# A nanobody against a YCII-related protein

The target was a YCII-related domain-containing protein from Devosiaceae, possibly a single domain of it. Its binding site comprised the face of a helix, the loop that follows, a neighboring strand and a recess lined partly with aromatic residues.

Target sequence: MKFLTMVKTLNPEVARQPPQALMQAIVQLGMEAGARMTETGGMSLAGTVSTRQGQLLTDGPFAEAKEMVGGYAIYELDSDAEIVRWTERFVELHRKHWPEWDGEVTILHLQQFNMAG

Starting nanobody: QGQLVESGGGLVQPGGSLRLSCADAGSTAIFSAKAWYRQAPGKERELVARIDKDGSTGYADFVKGRFTISRDNAKSTLYLQMNSLKPEDTAMYYCARLDAVGYDLRFYWGQGTRVTVSA

Here is the predicted structure of the unmutated complex.
């Protein structure tokens, strides 16, 4: 099963830079996940394009307007219970090493449908 | 980023020893760790041993004191000393480096070296 996680800092005016102890702990957790963590990266909001009542609405692009500082990871795991446990461990490292951080991790299933019929 | 190259695999009898080496010329990240993983046929790749930037080490439970991870920073080389080898240790062994910048964690994998433990 493939999952996308997205970490988001909710108080970036207070929690601006992760402590070194947190970064070391996240590396250790990543080593344990190993090949099950297939991709990671940083995230920032670039903009939105939407339609509302037939009107095209464009907001952005945002240059360095980093209202959301975060990251993402893609995992290959066997169950929902596994990704929840990995994510709880990740968030707990933040509680331990960065107690002023308010944040959340969104967990999404990434589904691939058989298109051959 | 640099290429990781493993060596030292081979065929060995149960109870024997091997020393794996990994040349890794390219690490420049703020936070990095290095590790040995293994993958037996039909199984998932699993962590065997890790060594962090500060020299702290960790081992999988199945190692039970038989393997030792070490490094030579001057040569950018990672080692795995494997003693008291068992048939269940038969696998492809991979060297890996995990580099981190913020939440961006990137694995660099070697091509692997085969270890076969059989009578």
């Amino acid at each position: 099963m493939k999952f996308l996680t997205m970490v988001k800092t909710l108080n970036p005016e207070v929690a601006r830079q992760p402590p070194q102890a947190l970064m070391q702990a996240i590396v250790q957790l990543g080593m344990e996940a190993g090949a099950r963590m297939t991709e990671t990266g940083g995230m920032s909001l670039a903009g939105t394009v939407s339609t509302r009542q037939g009107q095209l609405l464009t907001d952005g692009p945002f240059a360095e307007a980093k209202e959301m500082v975060g990251g993402y990871a893609i995992y290959e795991l066997d169950s929902d219970a596994e990704i929840v446990r990995w994510t709880e461990r990740f968030v707990e490292l933040h509680r331990k090493h960065w107690p002023e951080w308010d944040g959340e991790v969104t967990i999404l299933h990434l589904q691939q449908f058989n298109m051959a019929g | 980023q640099g290429q990781l190259v493993e060596s030292g695999g081979g065929l060995v009898q149960p109870g024997g020893s091997l020393r794996l080496s990994c040349a890794d010329a390219g690490s420049t990240a703020i936070f990095s760790a290095k590790a040995w993983y293994r993958q037996a046929p039909g199984k998932e790749r699993e962590l065997v041993a890790r060594i962090d930037k500060d020299g702290s080490t960790g081992y999988a439970d199945f190692v039970k004191g038989r393997f030792t991870i070490s490094r030579d920073n001057a040569k950018s080389t990672l080692y795995l000393q494997m003693n008291s080898l068992k048939p269940e240790d038969t696998a492809m062994y991979y060297c890996a480096r995990l580099d981190a910048v913020g939440y961006d964690l990137r694995f660099y994998w070697g091509q692997g070296t085969r270890v076969t433990v059989s009578a």

All structures and effects on binding described here were inferred by computation rather than observed. Numbering is sequential along each chain and follows no antibody scheme. In each round a script made replacements in the parent, the best design up to that point.

## The central helix and the aromatic recess

Round 1 combined R50N and F107T. Binder R50, in CDR2, had rested against target Q28, while F107, in CDR3, covered target G30, M31, G34 and M37. With these replacements, the predicted association deteriorated sharply. The variant could not be placed reliably. Glycines leave a flat patch that a phenyl ring can cover and threonine probably cannot, although the loss of R50 may also have mattered.

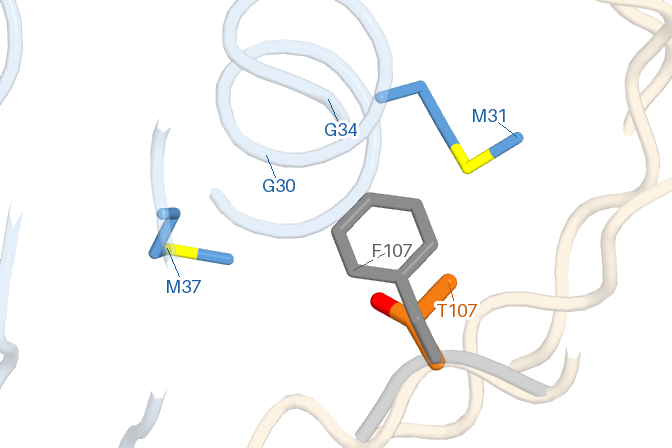
F107T, with the variant laid onto the parent's pose, shows the old side chain in gray, the new in orange and target G30, M31, G34 and M37 in blue. Each close-up shows one of several predicted models, with close polar atoms joined by dashes; the description keeps to bonds found in a majority of the models.

Round 2 made L98I and Y103E in CDR3. L98 had lain against target V27, G30 and M31, and Y103 had nestled among target V7, I26, G70, F90 and H94, hydrogen-bonding to the histidine. Carrying both, the modelled complex appeared far less stable than the parent's. No dependable arrangement emerged. Burying a carboxylate in a largely nonpolar recess was a likely cost, though it was not separated from the change at 98.

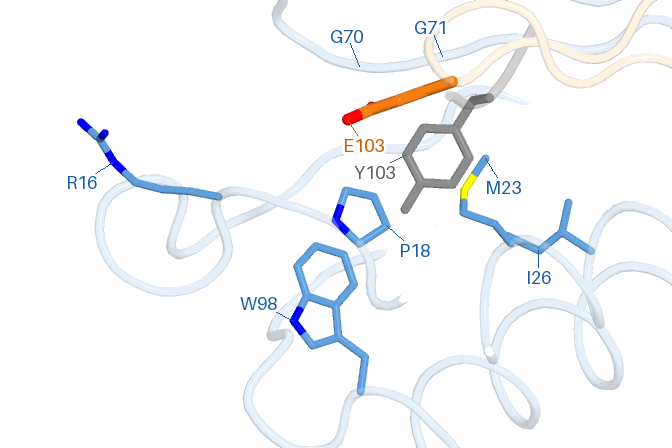
Y103E is shown with target residues including P18, M23, I26, G70 and W98.

Round 3 introduced D52P in CDR2 and A100P in CDR3. D52 had hydrogen-bonded to target Q28, and A100 had grazed target V27. After these replacements, the binder was predicted to hold on far more loosely than the parent. Its position on the target became uncertain. Proline cannot reproduce the aspartate's hydrogen bond, and either proline may have distorted its loop.

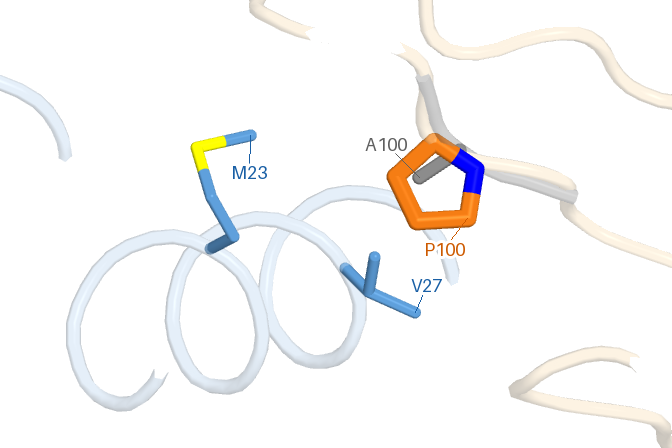
A100P is shown beside target M23 and V27.

Round 4 paired R50L with D104L. R50 had contacted target Q28, and D104, in CDR3, had lain over G41 of the target strand. Under this pair, computed binding was worse. L50 only brushed target Q28 and M31, L104 met G41 and M68, and binder Y103 lost contact with target G70. Leucine was perhaps too short at 50, or ill suited to the polar strand backbone near 104.

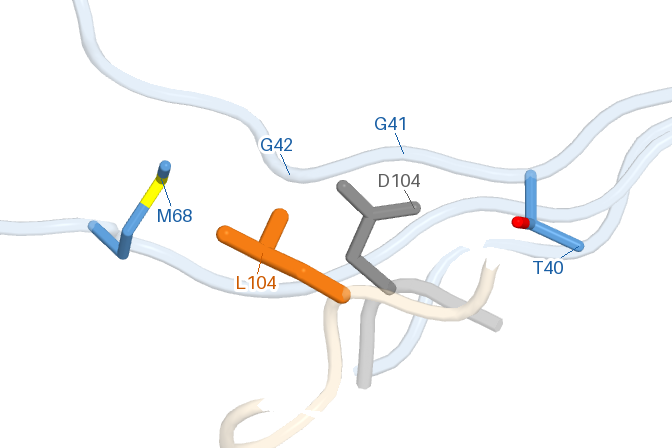
D104L is shown against target T40, G41, G42 and M68.

## CDR1 along the helix

Round 5 tested I30E, at a CDR1 position that had no persistent target contact. With I30E, the predicted association improved, and the variant became the parent. The glutamate merely skimmed target Q20, so contacts explained little. A polar side chain may have suited this peripheral position.

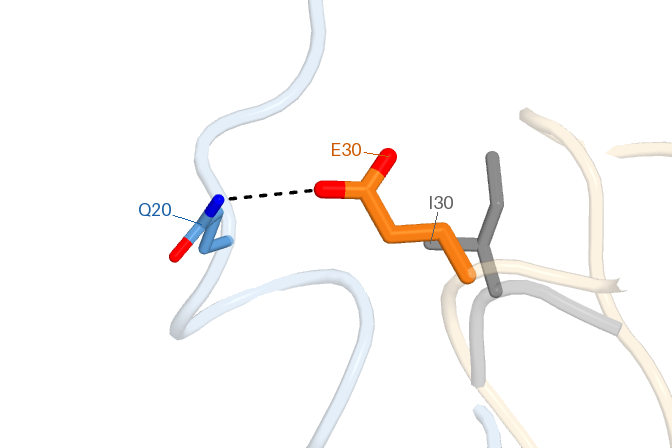
I30E is shown near target Q20.

Round 6 made A33R in CDR1, where alanine had sat against target M31. Carrying A33R, the modelled complex appeared far less stable than the parent's. The arginine reached target V27, Q28 and M31 and hydrogen-bonded to Q28 and the Q24 backbone. However, binder D52 lost its bond to Q28, and binder R45 and D104 parted from target A35 and G42, respectively. The bulky side chain probably won its own contacts by displacing others.

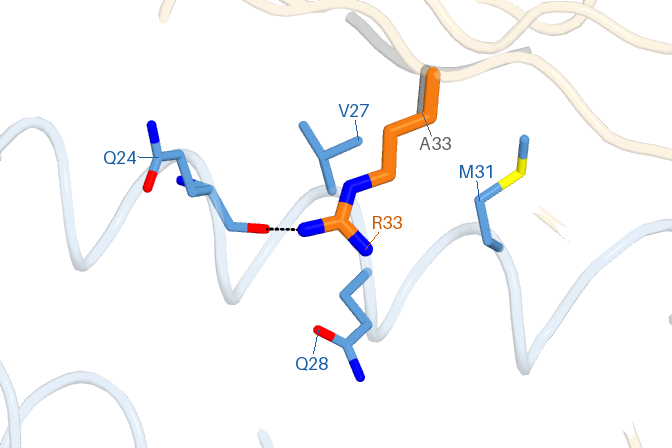
A33R is shown among target Q24, V27, Q28 and M31.

Round 7 combined E30I and A33G, changing the residues beside target Q20 and M31. After both, the binder was expected to hold on about as tightly as the parent, which was retained. I30 made no lasting contact, and G33 lightly touched target V27 and M31. Binder R50 now reached M31, possibly making up for the missing methyl group.

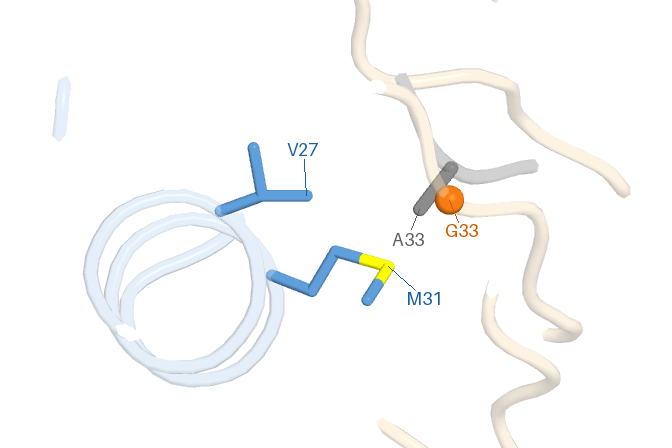
A33G is shown with target V27 and M31.

Round 8 joined E30S to F107L. E30 had skimmed target Q20, and F107 had spanned target G30, M31, G34 and M37. Under these replacements, predicted binding was worse. S30 had no regular partner, and L107 kept only G34. Binder Y37 and R45, in the framework, also lost contact with target G34 and A35. Poorer coverage of the flat patch was a plausible cause, though S30 may have contributed.

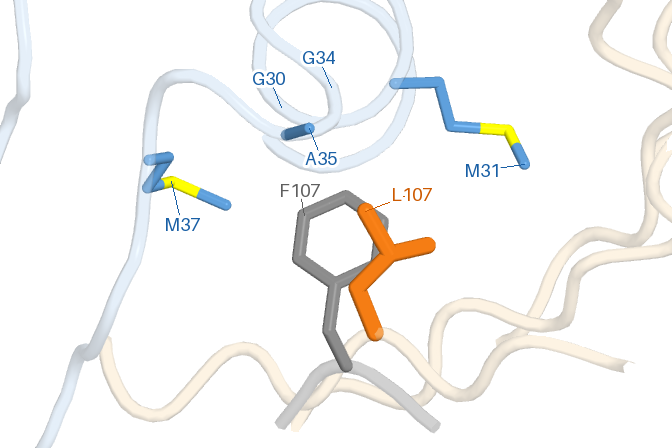
F107L is shown over target G30, M31, G34, A35 and M37.

Round 9 made A33G alone, removing the methyl group that met target M31. With A33G, the computed association seemed to hold, and the parent stayed. Glycine again grazed target V27 and M31, while binder R50 gained M31 and L47 gained target E32. Since round 7 had fared similarly, E30 apparently offered little alongside G33.

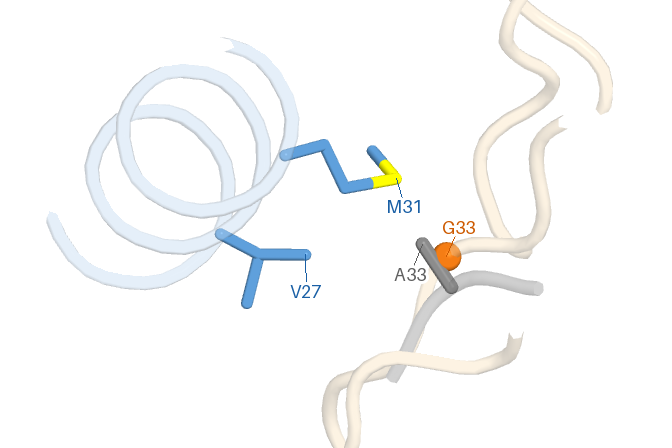
A33G is shown next to target V27 and M31.

Round 10 brought F31Y in CDR1 and G58S in CDR2. F31 had leaned on target Q20, M23 and Q24, whereas G58 had no sustained contact. Carrying the pair, the modelled complex appeared more stable than the parent's, and both were carried forward. Y31 kept only M23, and S58 stayed clear of the target. Elsewhere, binder R50 reached target M31, and D104 hydrogen-bonded to the backbone of target G42. The gain may have come from a small resettling of the binder, attributable to neither replacement alone.

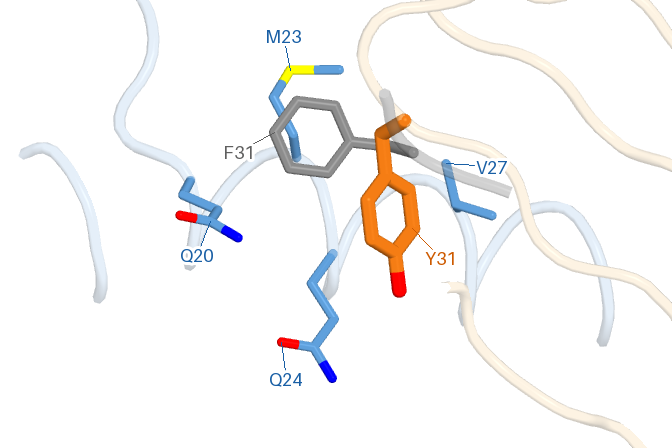
F31Y is shown alongside target Q20, M23, Q24 and V27.

## The strand edge and the rim

Round 11 made D104Y and R106N in CDR3. Besides its bond to the G42 backbone, D104 had contacted target G41, G42 and M68, while R106 had brushed T40 and G41. After these replacements, the binder was predicted to hold on more loosely than the parent. Y104 still covered the glycines but lacked the hydrogen bond and the M68 contact, and N106 just reached T40. Together with round 4, this suggested that the strand edge suited a compact acceptor, although neither round isolated position 104.

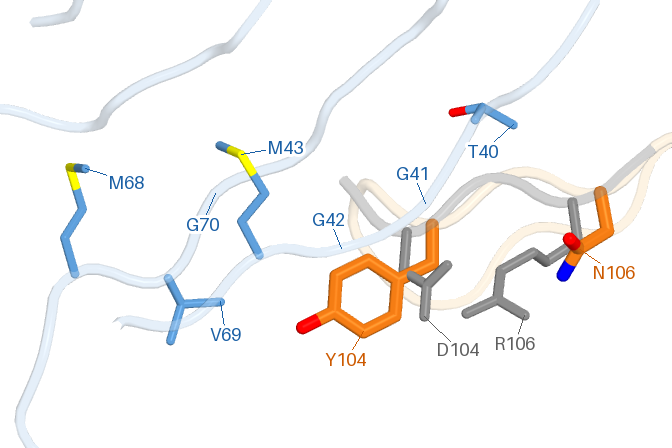
D104Y and R106N are shown with target residues including T40, G41, G42 and M68.

Round 12 combined E30R and S58G, neither position having a regular target contact in this parent. Under the pair, computed binding was far worse. Neither new residue engaged the target, but binder D104 exchanged its bond to target G42 for one to T40, and binder Y37 lost its close fit against M31. The charge reversal may have acted at a distance, or losing S58 may have undone the earlier resettling.

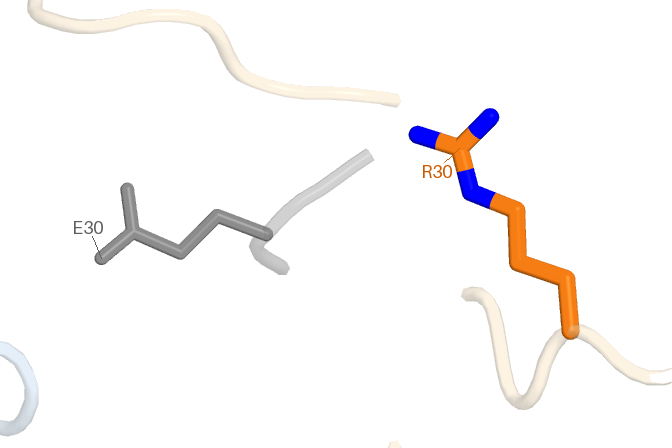
E30R is shown with the old binder laid onto the new pose and no target residue near enough to draw.

## CDR3 across the helix face

Round 13 introduced L98W and F107H. L98 had touched target V27, G30 and M31, beside F107 on G30, M31, G34 and M37. With these replacements, the predicted association deteriorated. W98 took over the patch formerly under F107, H107 hydrogen-bonded to the backbone of target M37, and binder A35 lost target M31. The indole may have crowded a surface that leucine and phenylalanine had shared comfortably.

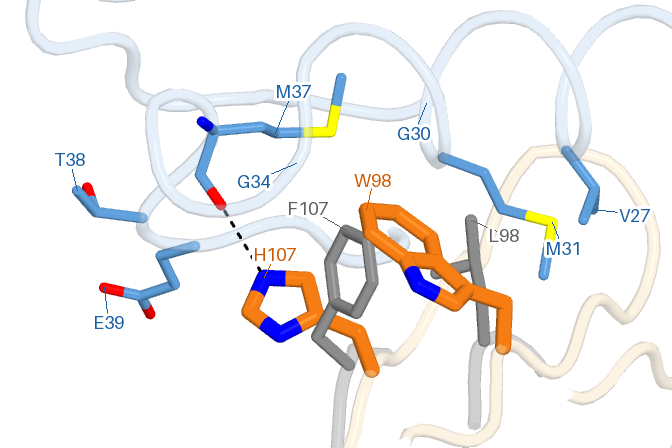
L98W and F107H are shown with target residues including V27, G30, M31, G34 and M37.

Round 14 paired E30I, at a position without lasting contact, with F107M, whose original ring covered the glycine-rich patch. Carrying both, the modelled complex appeared about as stable as the parent's, and neither was kept. M107 retained target M31 and G34, while binder L98 extended to M37. Flexible methionine, helped by its neighbor, could apparently stand in for the ring.

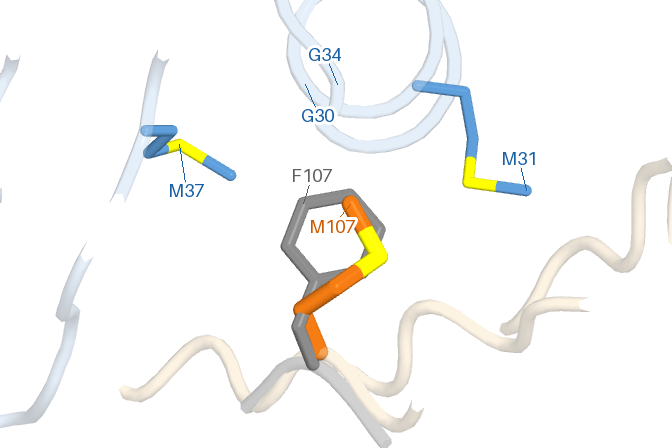
F107M is shown against target G30, M31, G34 and M37.

Round 15 made E30R and V101P. E30 had no steady partner, and V101, in CDR3, had grazed target M68. After the pair, the binder was expected to hold on far more loosely than the parent. Neither new residue kept a target contact, which left so large a loss unexplained. Proline may have strained CDR3, but the similar result in round 12 cast suspicion on R30.

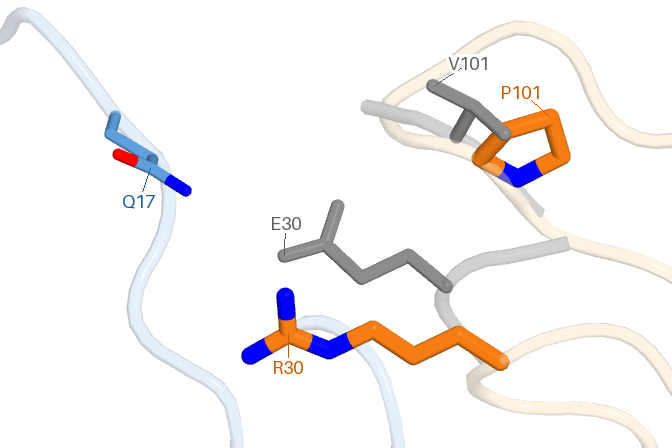
E30R and V101P are shown with target Q17.

Round 16 combined A100L and V101D. A100 had only just reached target M23 and V27, and V101 had brushed M68. Under these replacements, predicted binding was better, and both were kept. L100 settled against target M23, I26 and V27, while D101 lightly touched M23 and M68. Binder E30 gained target M23, Y103 gained target W101, and framework E44 traded its proximity to the like-charged target D78 for a salt bridge with R36. Binder L105 and F107 gave up target I26 and M31, respectively. Leucine probably filled nonpolar space that alanine had left open, though D101 may have shared in the gain.

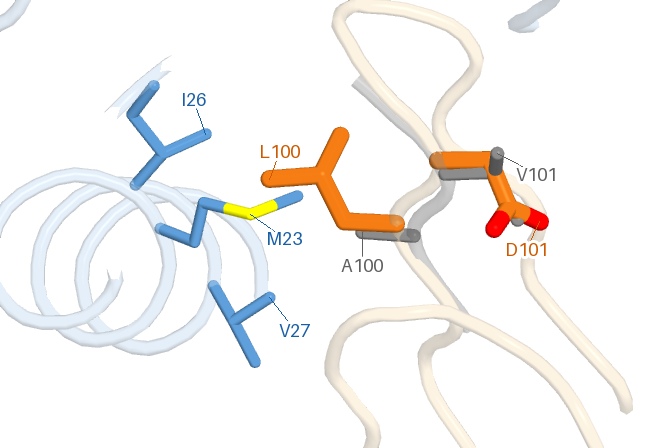
A100L and V101D are shown with target M23, I26 and V27.

## The assembled interface

The best design came from round 16 and carried I30E, F31Y, G58S, A100L and V101D. It was predicted to bind far better than the starting nanobody, through a confidently modelled interface.

Final nanobody: QGQLVESGGGLVQPGGSLRLSCADAGSTAEYSAKAWYRQAPGKERELVARIDKDGSTSYADFVKGRFTISRDNAKSTLYLQMNSLKPEDTAMYYCARLDLDGYDLRFYWGQGTRVTVSA

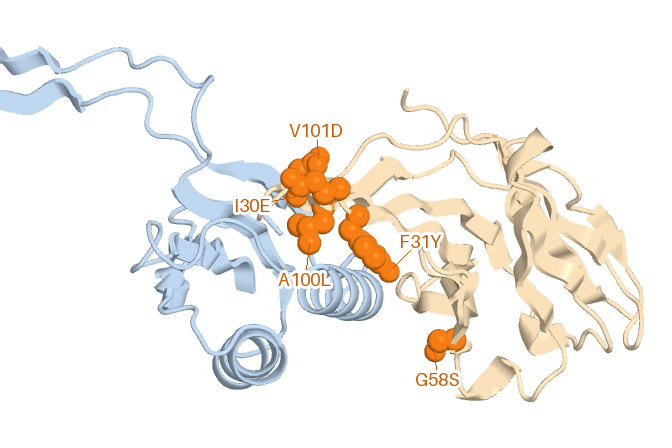
The final complex is shown with the target in pale blue, the binder in pale orange and side chains that differ from the start as orange spheres.

The predictions favored a binder whose CDR3 laid nonpolar side chains along the target helix: leucine at 98 and 100, and phenylalanine, or perhaps methionine, at 107. Binder Y103 filled the recess and hydrogen-bonded to target H94 and W101, while D104 and the backbone of L105 bonded to the strand from T40 to G42. Around this core, binder Y31, Y37, R50 and D52 engaged the helix, and E44 paired with target R36. The favored residues elsewhere on the binder were alanine or glycine at 33 and glutamate at 30, although isoleucine there was sometimes tolerated.

The clearest thing to avoid was bulky arginine at binder position 33. On the weaker evidence of paired replacements, the predictions also disfavored arginine at 30, a carboxylate at 103, large hydrophobic residues at 104, tryptophan at 98, shorter side chains at 50, threonine, leucine or histidine at 107, and proline at 52, 100 or 101.